Client: My target is a DJ-1/PfpI family protein from Paraburkholderia, possibly just one domain of it, and I have a 64-residue minibinder.

Target: MRNVAVVAFPGVQSLDVSGPLDVFAEANRFLLPDEHYRLEVVGLEHGPLRCSNGMTNFADRHFSEVQDGYDLLLVAGGPGLVHQEFADEIYAWRT

Starting binder: AREVAFVRPDDGESSTAEVTLGDTTFRFSRRVRDDGDLRIIRKTFEVVDPRVSVTLTHEATVRN

This is the structural model for those sequences.
Amino acid sequence: MRNVAVVAFPGVQSLDVSGPLDVFAEANRFLLPDEHYRLEVVGLEHGPLRCSNGMTNFADRHFSEVQDGYDLLLVAGGPGLVHQEFADEIYAWRT
Amino acid sequence: AREVAFVRPDDGESSTAEVTLGDTTFRFSRRVRDDGDLRIIRKTFEVVDPRVSVTLTHEATVRN
């Protein structure tokens, strides 16, 4: 089982969240169940996350609640992107 | 193994990311290029697994 999370935040571009999720989800349709990617959204803020296109997303958990849960962490982008401010936190999780 | 990739690490810049989990590769590409008075912005998300390959591409063209 391979665990993948996409990190999202207010102002994120929804495509940068849904793009990675959808390519993994579509791959799962042709994989055996024990080969599946487990996919989650992790938020840099609590509560609903308003995307730049107006879509409202809701993360499965906040980043502060993540200890050891993922094999891959993908950080999404967007016009209101501030992900560089969190880069040190995200790389610290990696270690 | 823990891997991190940034889908858009820099504003306005082209970027790529590639990570491998066992036999599976995830790729992200954001390319910004100029073609005369046009600016072309292409994003590609790709998963390559031994059994299946999935690609999603989005492109915008802007006249400058």

What is the site like?

Consultant: The binder's first strand pairs with the target strand carrying L73 and V75, while its other strands cover a largely nonpolar helical surface around target P20, V23 and F24. All structures and outcomes here are model predictions, so experiments might show different effects on binding.

Client: What does R8G/F28Y do to the binder?

Consultant: It ranks better and becomes the current lead. Loop residue 8 gives up packing on target G77 and L81 and a hydrogen bond to the G78 backbone. Strand position 28 has no steady contact either way, so the contacts don't explain the gain.

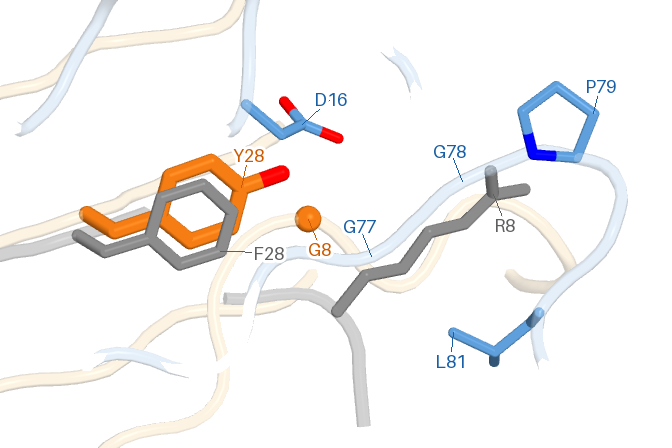
R8G/F28Y near target D16, G77, G78 and L81, with old side chains gray, new ones orange and target residues blue. Dashes in these pictures mark polar contacts in a single prediction; the description keeps to bonds found in a majority of the models.

Client: And adding T24S/F45Y?

Consultant: The pair is computed to be favorable, and both changes are kept. Y45, on the fourth strand, preserves the ring's packing on target L15, D16, G19, P20 and V23, and its hydroxyl allows a hydrogen bond to D16. S24 still bonds to target Y37 but loses the bond to target R2. Either change could be responsible.

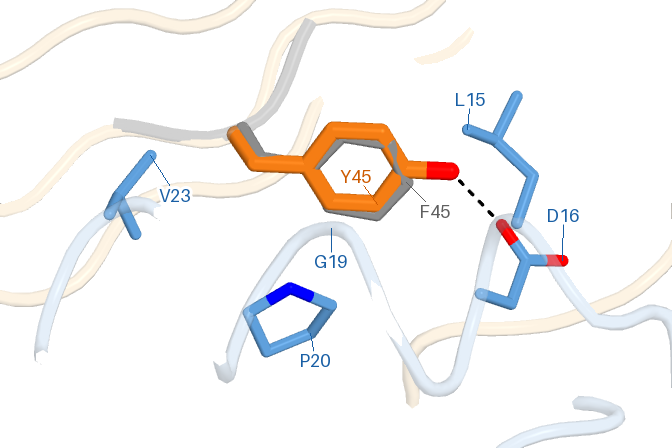
F45Y beside target L15, D16, G19, P20 and V23.

Client: How does V19I/L56I compare?

Consultant: It is expected to be a weaker binder than the current lead. Residue 19 rests on target L72 as before, and I56 sits more snugly against target G19, D22 and V23. Elsewhere, binder R2 and V4 lose their packing on target W93, which may outweigh that closer fit.

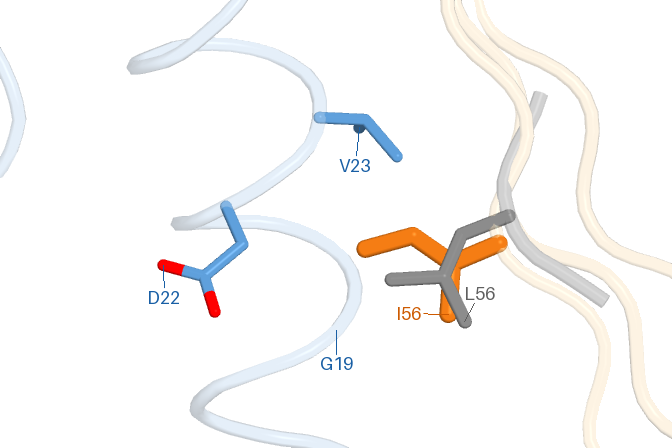
L56I with target G19, D22 and V23.

Client: What about F6R/F26L?

Consultant: That ranks far worse. On the first strand, F6 lies against target V75 and Y91, whereas arginine retains only V75. On the third, F26 covers target P20, V23, F24 and L74, and leucine reaches only F24. Putting a charge on one nonpolar patch while uncovering another probably costs burial.

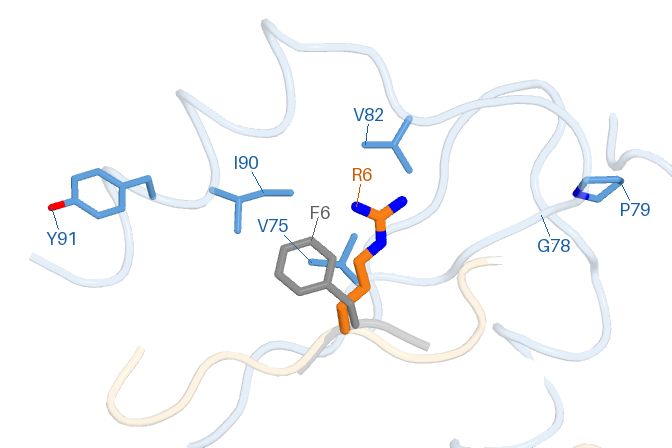
F6R near target V75, I90 and Y91.

Client: Suppose we make V7L/L21F.

Consultant: This design is expected to be a stronger binder and takes over as the current lead. L7, just past the first strand, keeps its backbone bond to target V75 and extends to L74 and A76. F21, on the second strand, leaves target D71 and adds the target's V4 and F24 to Y37 and L72. Both plausibly fill nonpolar space more fully.

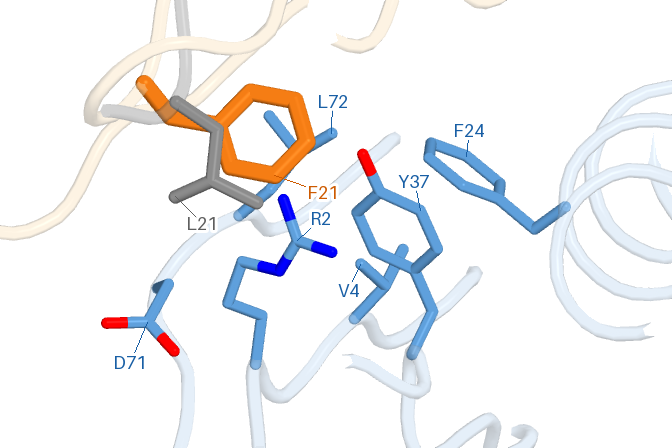
L21F among target V4, F24, Y37, D71 and L72.

Client: What happens with T16R/Y45F?

Consultant: It ranks about the same, so the lead stands. Binder position 16 has no steady target contact before or after. F45 drops the hydrogen bonds to target D16 and the L15 backbone but preserves the packing, suggesting that the ring matters more than the hydroxyl.

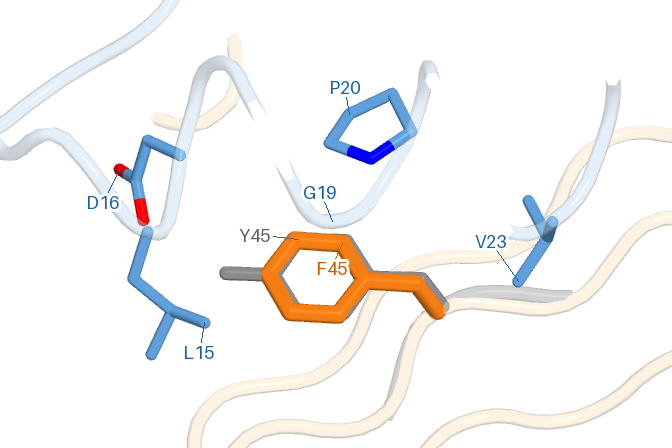
Y45F against target L15, D16, G19, P20 and V23.

Client: And V4M/Y45V?

Consultant: Those changes are computed to be strongly unfavorable. V45 touches only target P20 and V23, giving up L15, D16, G19 and the hydrogen bonds. Binder M4 exchanges target W93 for I90. Since phenylalanine is tolerated at 45, losing the ring is a likely cause, though M4 may contribute.

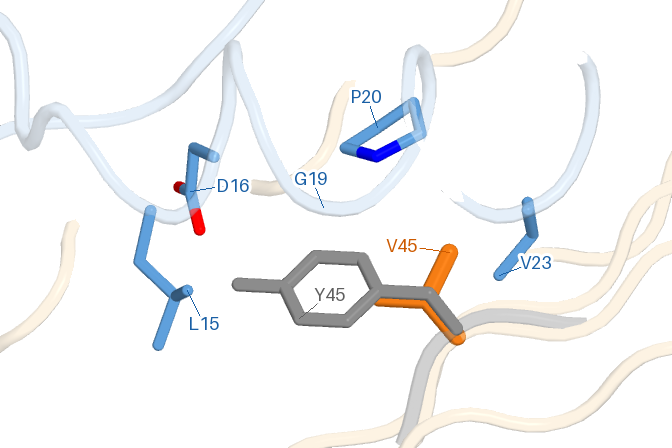
Y45V with target L15, D16, G19, P20 and V23.

Client: Where does L7M/Y28F land?

Consultant: It ranks level with the current lead and isn't adopted. Flexible M7 keeps leucine's contacts and also reaches target P20, without evident benefit. Either ring at 28 only grazes target D16.

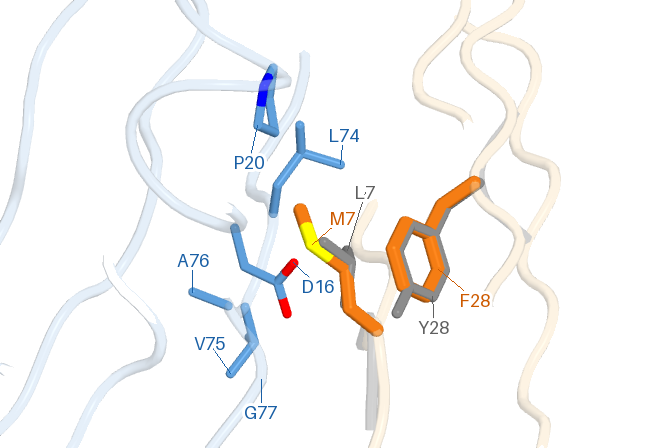
L7M/Y28F near target D16, P20, L74 and A76.

Client: How about V19W/F21L?

Consultant: A weaker binder is expected. Despite its bulk, W19 still packs only on target L72. L21 loses target V4, and binder D10 loses its hydrogen bond to target Q13. The smaller side chain at 21 may underfill its patch, or tryptophan may fit awkwardly.

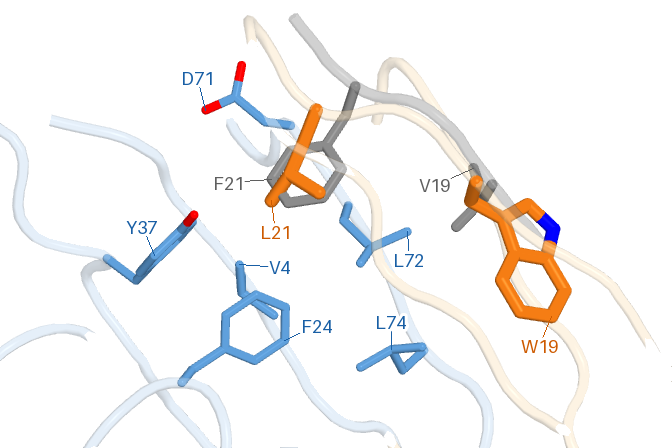
V19W/F21L around target V4, F24, Y37 and L72.

Client: What comes of G8E/F26L?

Consultant: The design ranks worse. Like glycine, E8 makes little contact, but it brings a negative charge near target D16. L26 holds target F24 and L74 while losing P20. Charge repulsion and reduced packing are both possible explanations.

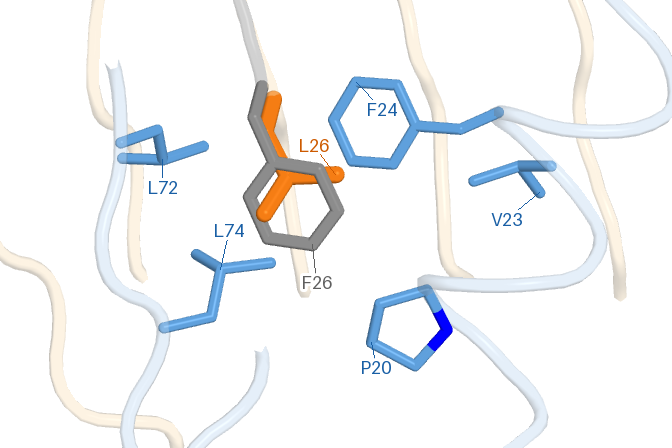
F26L beside target P20, F24 and L74.

Client: And F6Y/L7F?

Consultant: That is computed to be roughly neutral, leaving the lead unchanged. Y6 stays on target V75 and I90 but loses Y91. F7 adds target P20, as methionine does, while binder F21 slips off target V4. Position 7 seems to accept several large nonpolar shapes.

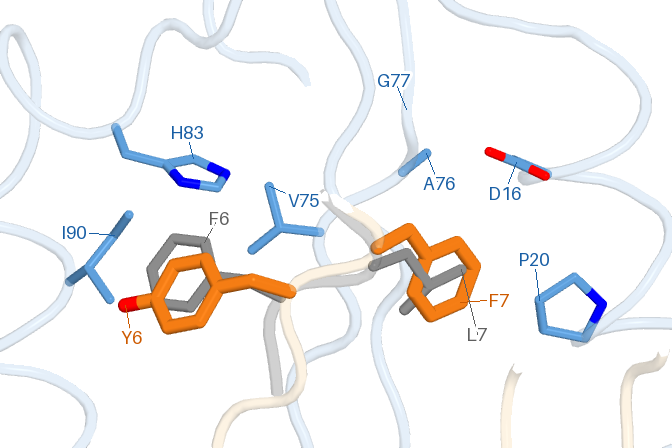
F6Y/L7F with target D16, P20, V75, A76 and I90.

Client: What does L7V/F21R do?

Consultant: It is computed to be unfavorable. V7 gains a backbone bond to target G77 but no longer packs on L74 or A76. R21 forms a salt bridge with target D71 while abandoning the target's V4, F24 and Y37. The polar gains apparently cannot replace the nonpolar packing lost at both positions.

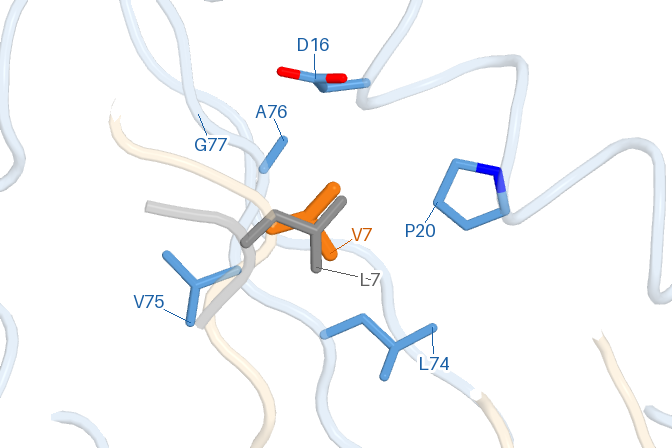
L7V near target D16, L74, V75, A76 and G77.

Client: How does Y45F/L56K fare?

Consultant: Worse than the current lead, in the ranking. F45 again keeps its packing without the hydrogen bonds. K56, on the fifth strand, still meets target V23, adds D22 and makes a salt bridge with E26. Because Y45F is tolerated alongside T16R, lysine is the likelier culprit, perhaps because its charge is partly buried.

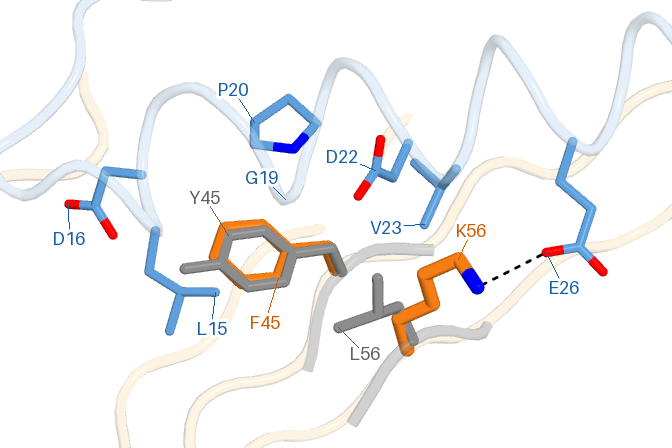
Y45F/L56K beside target L15, D16, D22, V23 and E26.

Client: What about R2F/E3A?

Consultant: It is expected to bind about as well, and the lead stays. Binder F2 trades arginine's hydrogen bonds to the target Q67 and W93 backbones for packing on Y70, D71, L73 and R94, while still touching W93. A3 preserves the pairing with target D71 and L73, which uses only backbone atoms.

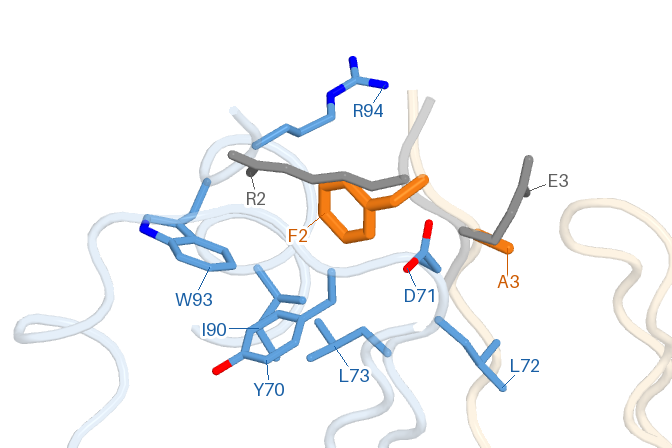
R2F/E3A with target Y70, D71, L73, W93 and R94.

Client: And R2E/F26L?

Consultant: The ranking barely moves, so neither change is kept. Binder E2 leaves target Q67, D68 and W93, bonding instead to the Y70 backbone and forming a salt bridge with R94. L26 loses target P20 but picks up L72. Leucine at 26 is thus not always costly, though E2 might be compensating.

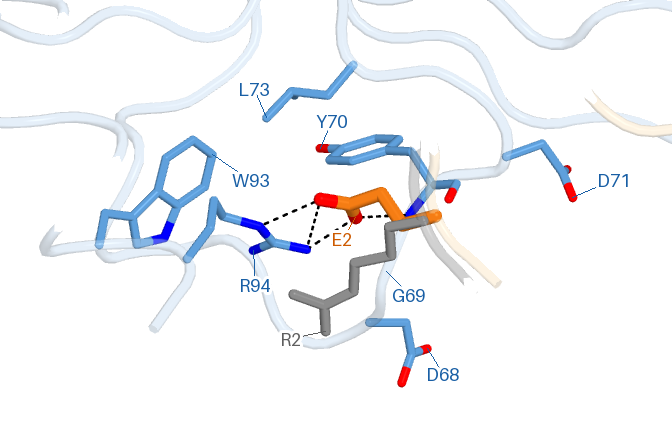
R2E near target D68, Y70, L73, W93 and R94.

Client: What is the effect of E3R/A5R?

Consultant: It is computed to make little difference and isn't carried forward. R3 keeps the backbone bond to target L73, loses the one to D71 and leans on L72. R5 pairs with target L73 and V75 just as alanine does. Backbone pairing probably explains this tolerance.

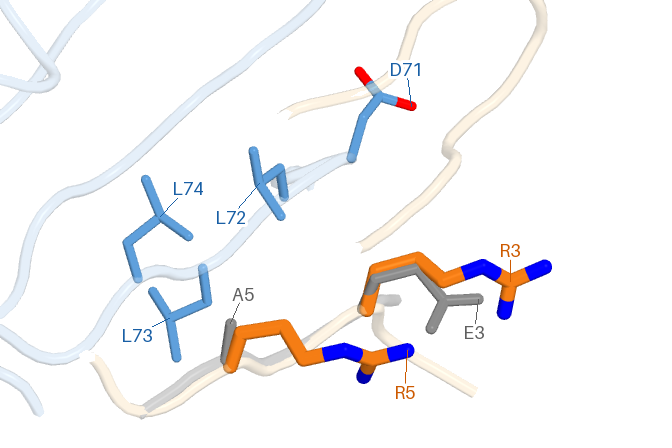
E3R/A5R alongside target D71, L72, L73 and L74.

Client: So which design is best overall?

Consultant: The one carrying V7L/R8G/L21F/T24S/F28Y/F45Y. It ranks far better than the start, and its interface is predicted with confidence.

Best design: AREVAFLGPDDGESSTAEVTFGDSTFRYSRRVRDDGDLRIIRKTYEVVDPRVSVTLTHEATVRN

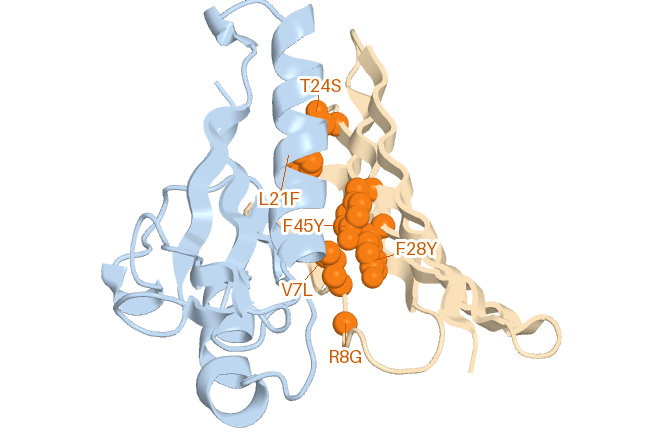
The final complex, with the target pale blue, the binder pale orange and side chains that differ from the start as orange spheres.

Client: What does this target want from a binder?

Consultant: The predictions favor backbone pairing from binder positions 3, 5 and 7 to the target strand around L73 and V75, supported by broad nonpolar packing. Since the changes come in pairs, individual preferences are inferences.

Binder position 45 appears to need an aromatic ring over target L15, P20 and V23, with the hydroxyl optional. Phenylalanine suits 21, against target F24 and Y37. Position 6 favors an aromatic against target V75 and I90, and 7 takes leucine, methionine or phenylalanine over L74 and A76. Phenylalanine is the safer choice at 26, while 2, 3 and 5 tolerate quite different side chains.

The predictions argue against a small residue at 45, charges at 6, 21 or 56, and, less clearly, glutamate at 8 or extra bulk at 19. The designs that gain a salt bridge through a changed residue rank no better, so they give no reason to trade nonpolar packing for one.